Side-chain substitutions in a nanobody directed at a flavin reductase

The starting design is a 120-residue nanobody modelled against a flavin reductase from Flavobacteriales. Its CDR3 loop supplies most of the interface, lying across strands, loops and an N-terminal helix of the target, with support from CDR1, CDR2 and the framework. All structures and binding effects described here are computational predictions, not laboratory measurements.

Target sequence: MEQQDFRSICGQFATGITIITTTHNGKPYGFTANSFASVSLEPAIVLFCLKTASETNAVFQASKTFAVNILSEKQEAVSNAFASSKNSQEKRFEQVELLSSSAPVIKGGLGYLMGDIINYKVVGDHIVYFGKVMDGKRFEGNPLLYAKGGYQRLG

Starting nanobody: QVQLVESGGALVQPGGSLRLSCAASGFTVSTSNMSWYRQAPGKEREWVAAITSSGGSTSYEDSVKGRFTISRDDARNTVYLQMNSLKPEDTAVYYCARLVLYGSDPYLYWGQGTQVTVSS

Residues are numbered sequentially along each chain, without an antibody numbering scheme. In CDR3, Leu101 rests against a target patch that includes Ile17 and Tyr146, Gly103 hydrogen-bonds to target Asn34, and Asp105 forms a salt bridge with target Lys51. CDR1 meets target Asn80 and Tyr151, while CDR2 meets Glu76. Each design is compared with its parent sequence, the best obtained up to that point.

The first design combines T31E and Y109F, and its predicted binding ties with that of the parent sequence. In CDR1, Glu31 keeps the threonine's backbone hydrogen bond to target Tyr151 and adds a bond to Gln152. In CDR3, Phe109 leans on target Gln4, which the tyrosine only grazed, but Val100 loses contact with target Gly149. Neither substitution is kept.

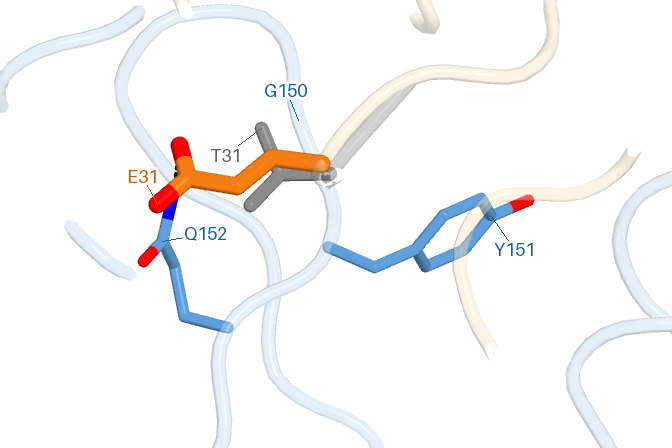
T31E near target Gly150, Tyr151 and Gln152, with the old side chain in gray, the new one in orange and target residues in blue. These views use one predicted model apiece and draw its polar contacts as dashes; the text goes by what most predictions agree on, which may be fewer bonds.

With L101I, computed affinity improves over the parent sequence. Isoleucine preserves the contacts with target Ile17, Thr32 and Tyr146, including the backbone hydrogen bond to Tyr146, and exchanges Asn34 for Tyr151. The isomers are equal in size, so branching nearer the backbone may simply fit this largely hydrophobic patch better. L101I is carried forward.

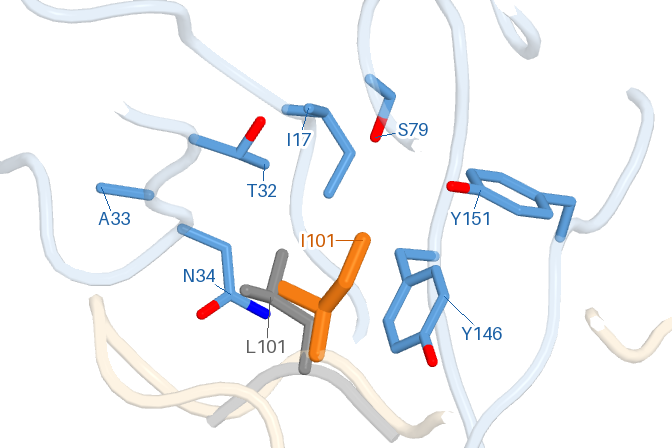
L101I among target Ile17, Thr32, Asn34, Tyr146 and Tyr151.

S53Y is expected to impair binding. The CDR2 serine hydrogen-bonds to target Glu76 through both backbone and side chain, whereas the tyrosine design cannot be placed reliably on the target. The ring may be too large, although no dependable contacts confirm this. Serine stays.

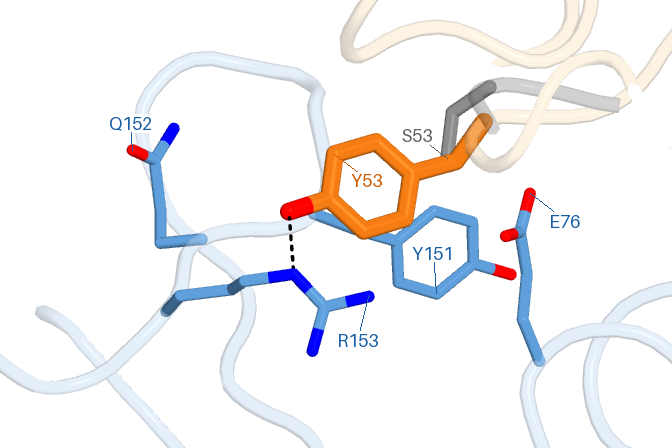
S53Y with target Glu76, Tyr151, Gln152 and Arg153.

Between D105E and the parent sequence, modelled binding is a draw. The longer glutamate lies against target Lys51 and forms a salt bridge just as aspartate does, while nanobody Trp47 and Tyr102 lose touch with target Lys86 and Phe6, respectively. Either acid appears to serve, and aspartate is retained.

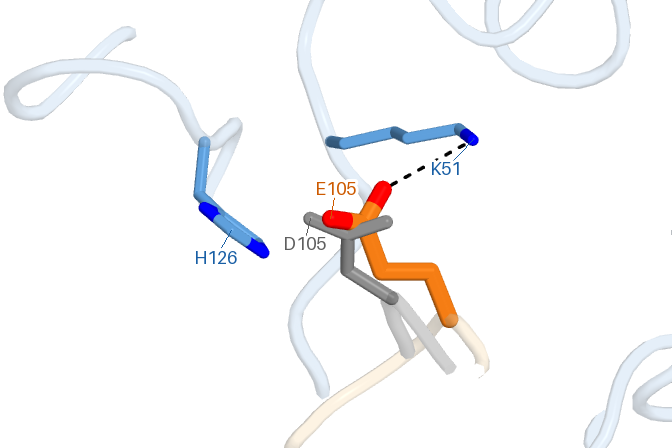
D105E beside target Lys51 and His126.

The predicted affinity of the S104W design declines relative to the parent sequence. Serine nestles against target Phe31 and Leu50 and hydrogen-bonds to the backbone of Cys49 and Lys51. Tryptophan instead meets target Phe6, Cys10 and His126, and neighbouring nanobody Gly103 loses its bond to the backbone of target Asn34. The indole seems too bulky for the serine's site, and the substitution is dropped.

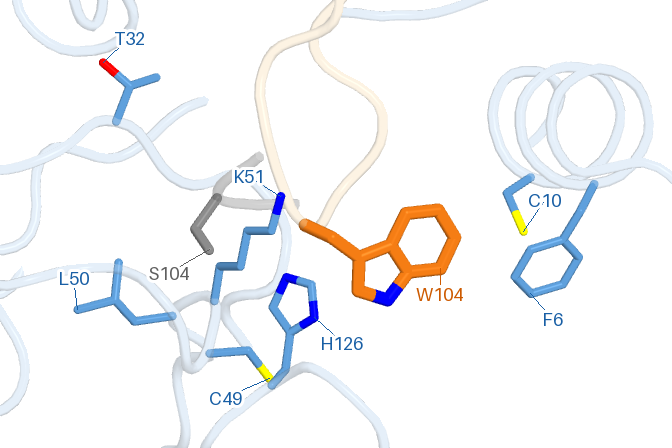
S104W with target Phe6, Cys10, Cys49, Leu50, Lys51 and His126.

S104D, at the same position, is predicted to improve binding greatly. Aspartate occupies the serine's site, against target Phe31, Cys49 and Leu50. It keeps the hydrogen bond to the Lys51 backbone, gives up that to Cys49 and gains one to His126, while nanobody Tyr102 parts from target Phe6. A compact carboxylate plausibly suits a site bordered by histidine and lysine. This design becomes the parent sequence.

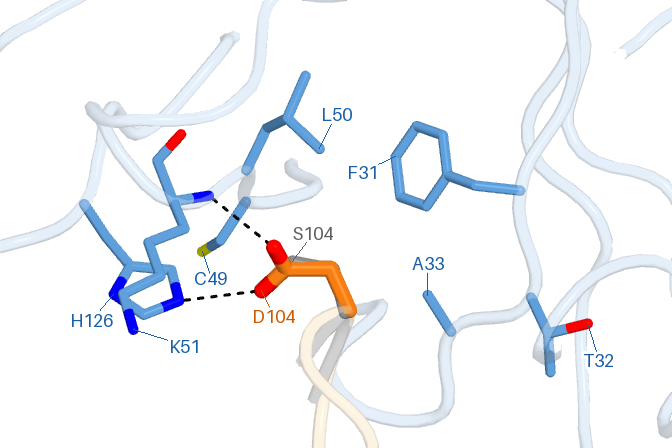
S104D with target Phe31, Cys49, Leu50, Lys51 and His126.

When N33H and S54F together are set against the parent sequence, the predicted advantage goes to the new design. His33 touches and hydrogen-bonds to target Asn80, as asparagine did. Phe54 trades the serine's backbone bond to target Glu76 for packing along Tyr151, Gln152 and Arg153. Nanobody Ser53 and Leu99 gain contacts with target Tyr151 and Asn80, respectively, while Arg98, Val100 and Ile101 lose theirs with target Lys148, Gly149 and Tyr151. The added aromatic surface is a plausible cause, but the effects of the substitutions cannot be separated. Both are kept.

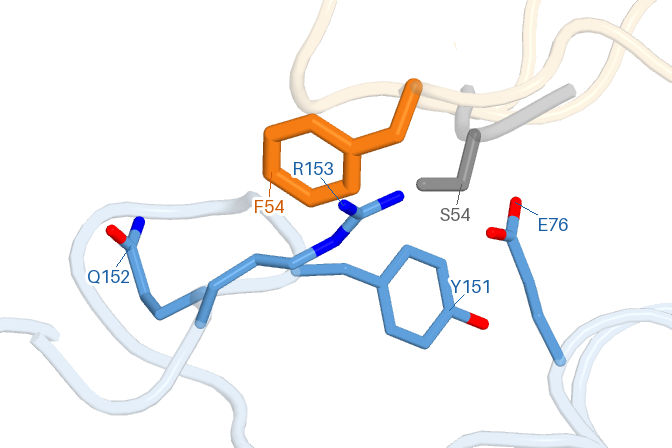
S54F with target Glu76, Tyr151, Gln152 and Arg153.

With D105G, computed affinity falls far below that of the parent sequence. The salt bridge and packing with target Lys51 disappear, leaving glycine only brushing Thr32 and Lys51, and nanobody Ile101 loses contact with target Asn34. Gains elsewhere, including a hydrogen bond from nanobody Tyr109 to target Arg7, do not compensate. Because glutamate was tolerated, the missing charge is a likely cause, perhaps alongside greater loop flexibility. Asp105 remains.

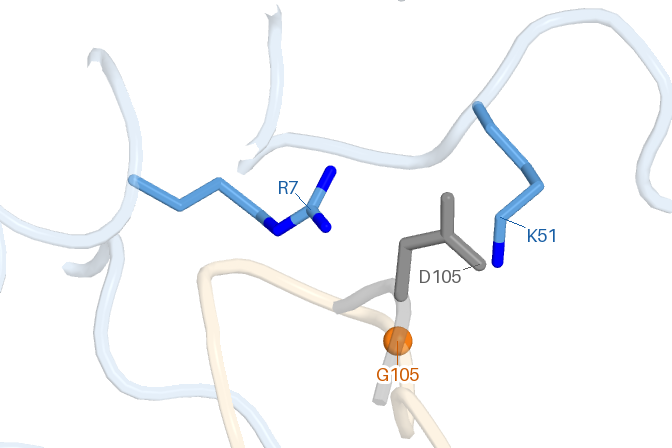
D105G near target Arg7 and Lys51.

Y102F combined with G103M is expected to weaken binding. Phe102 holds the tyrosine's contacts with target Arg7 and Cys10 and adds Phe6. Met103 retains the glycine's backbone bonds to target Asn34 and reaches Ser35 and His126. These added contacts do not explain the decline, and the pair is discarded.

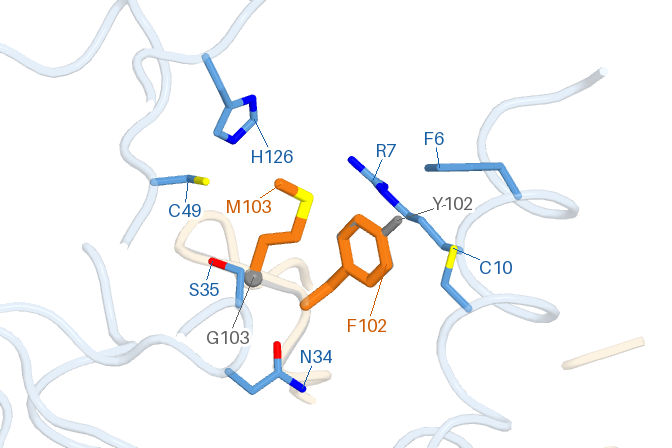
Y102F and G103M with target Phe6, Arg7, Cys10, Asn34, Ser35 and His126.

For Y107D, the modelled comparison strongly favours the parent sequence. The parent's tyrosine only skims target Arg7, and aspartate scarcely reaches Ser85. Nanobody Tyr37 replaces Trp47 against target Lys86, and Ile101 separates from target Asn34. Such modest changes account poorly for so large a loss; the ring might support the shape of CDR3, or another acid might be unfavourable near Asp104 and Asp105 in that loop. Tyrosine is retained.

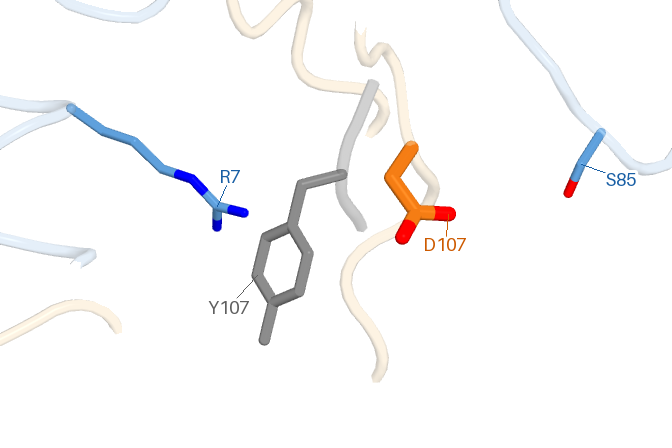
Y107D with target Arg7 and Ser85.

The computed affinity of the H33Y design is on par with the parent sequence. Tyrosine still lies against target Asn80 but lacks the histidine's hydrogen bond, which therefore seems dispensable. Nanobody Ile101 regains target Tyr151, while Leu99 leaves target Asn80. The parent sequence is unchanged.

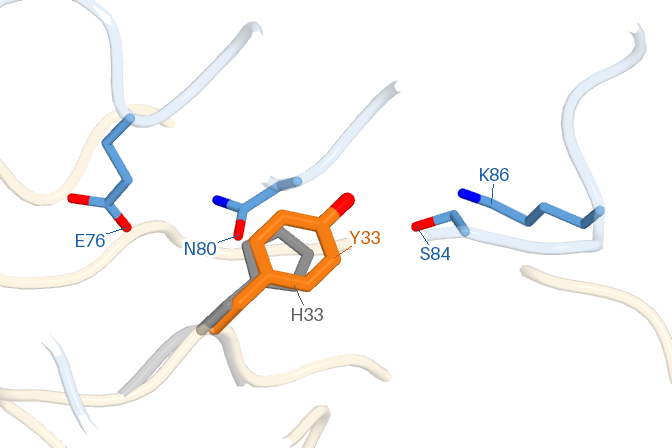
H33Y with target Glu76, Asn80, Ser84 and Lys86.

G103M on its own is predicted to impair binding. The backbone bonds to target Asn34 persist and methionine adds contacts with Ser35, Cys49 and His126, although nanobody Ile101 no longer touches Asn34. This substitution could thus account for the earlier decline alongside Y102F. Glycine, which is kept, may allow a close approach or a backbone conformation that a side chain strains.

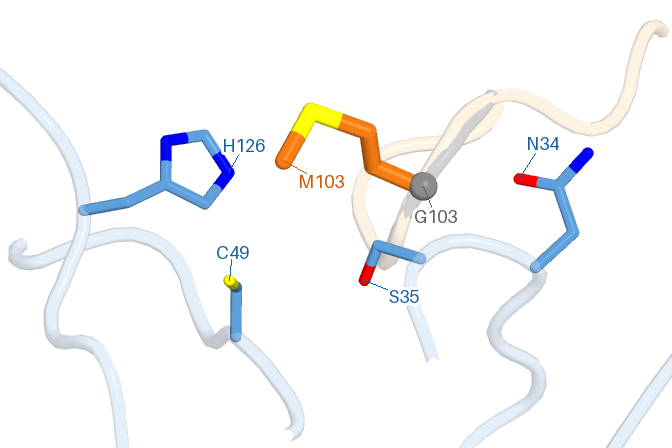
G103M with target Asn34, Ser35, Cys49 and His126.

H33Y paired with S53A has the advantage over the parent sequence in predicted binding. Tyr33 again meets target Asn80 without a hydrogen bond, and nanobody Leu99 again withdraws. Ala53 loses the serine's side-chain bond to target Glu76 but keeps the backbone bond and the Tyr151 contact. Next to it, Phe54 gains a backbone bond to target Glu76 and reaches Leu144. Since H33Y alone was neutral, the gain points to S53A, alone or in concert with Tyr33, perhaps because a smaller residue lets CDR2 settle closer. Both are carried forward.

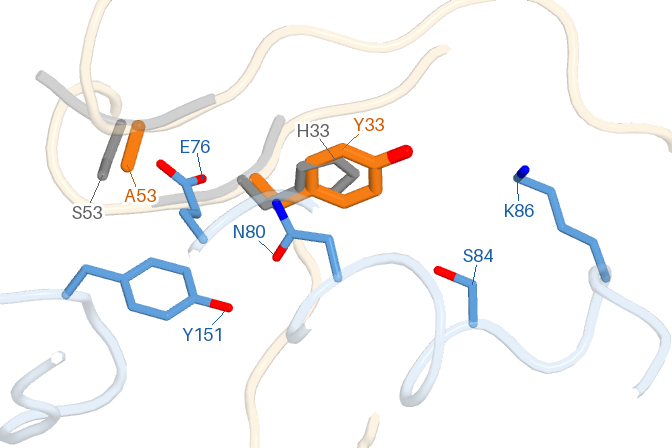
H33Y and S53A with target Glu76, Asn80, Ser84, Lys86 and Tyr151.

With Y33K and P106M, modelled affinity drops sharply relative to the parent sequence. Lys33 still contacts target Asn80, and Met106 extends the proline's contact with target Ala83 to Ser84. Nanobody Ile101, however, leaves target Ile17 and Asn34 for Ala83, and new contacts from nanobody Ser32 and Tyr109 bring no rescue. Removing proline may reshape CDR3, or lysine may be unwelcome near target Lys86, but neither effect is isolated. The pair is rejected.

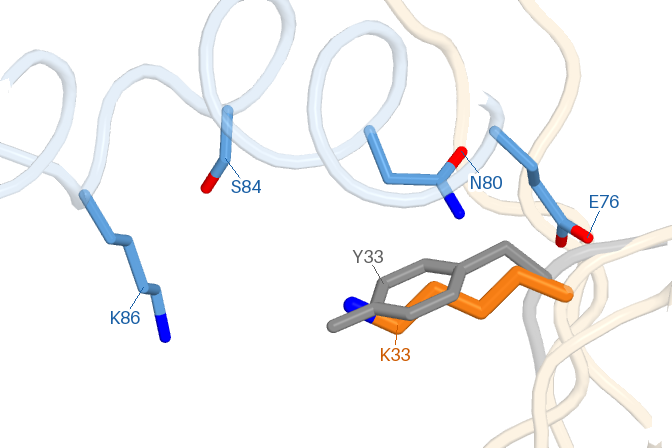
Y33K with target Glu76, Asn80, Ser84 and Lys86.

R98Y is expected to make little difference to binding. Tyrosine hydrogen-bonds to the backbone of target Gly149 as arginine does, suggesting that this CDR3 position does not require a positive charge. Arginine stays.

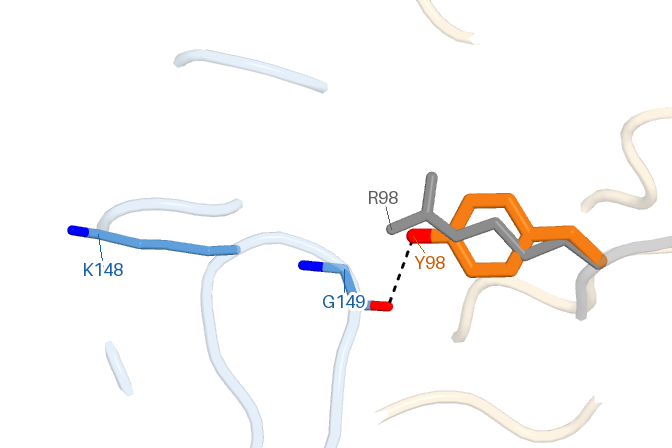
R98Y beside target Lys148 and Gly149.

The best design overall carries N33Y, S53A, S54F, L101I and S104D. It is predicted to bind far better than the starting design, and its interface is modelled with confidence.

Final nanobody: QVQLVESGGALVQPGGSLRLSCAASGFTVSTSYMSWYRQAPGKEREWVAAITAFGGSTSYEDSVKGRFTISRDDARNTVYLQMNSLKPEDTAVYYCARLVIYGDDPYLYWGQGTQVTVSS

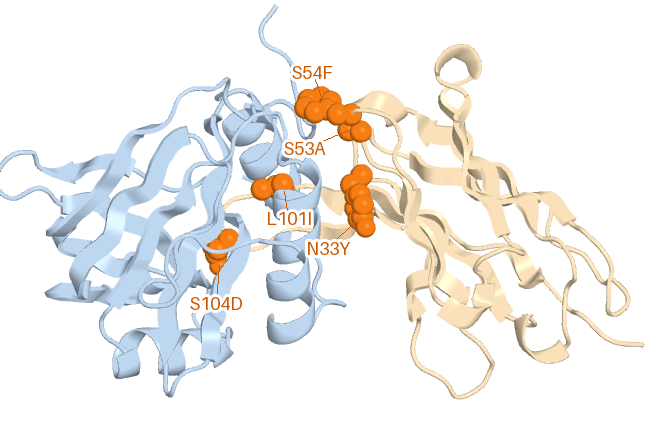
The final complex, with the target in pale blue, the nanobody in pale orange and side chains that differ from the start as orange spheres.

Against this target, the predictions favour a CDR3 that joins hydrophobic fit to well-placed negative charge. They prefer isoleucine at 101 against target Ile17 and Tyr146, glycine at 103 beside target Asn34, aspartate at 104 towards target His126, and an acid at 105 paired with target Lys51. In CDR2 they favour a small residue at 53 next to phenylalanine at 54, whose backbones bond to target Glu76 while the ring covers Leu144 and the stretch from Tyr151 to Arg153. Nanobody position 33 accepts histidine or tyrosine, and position 98 arginine or tyrosine. The predictions disfavour bulk at 53, 103 or 104, loss of the acid at 105, aspartate in place of Tyr107, and the combination of Y33K with P106M.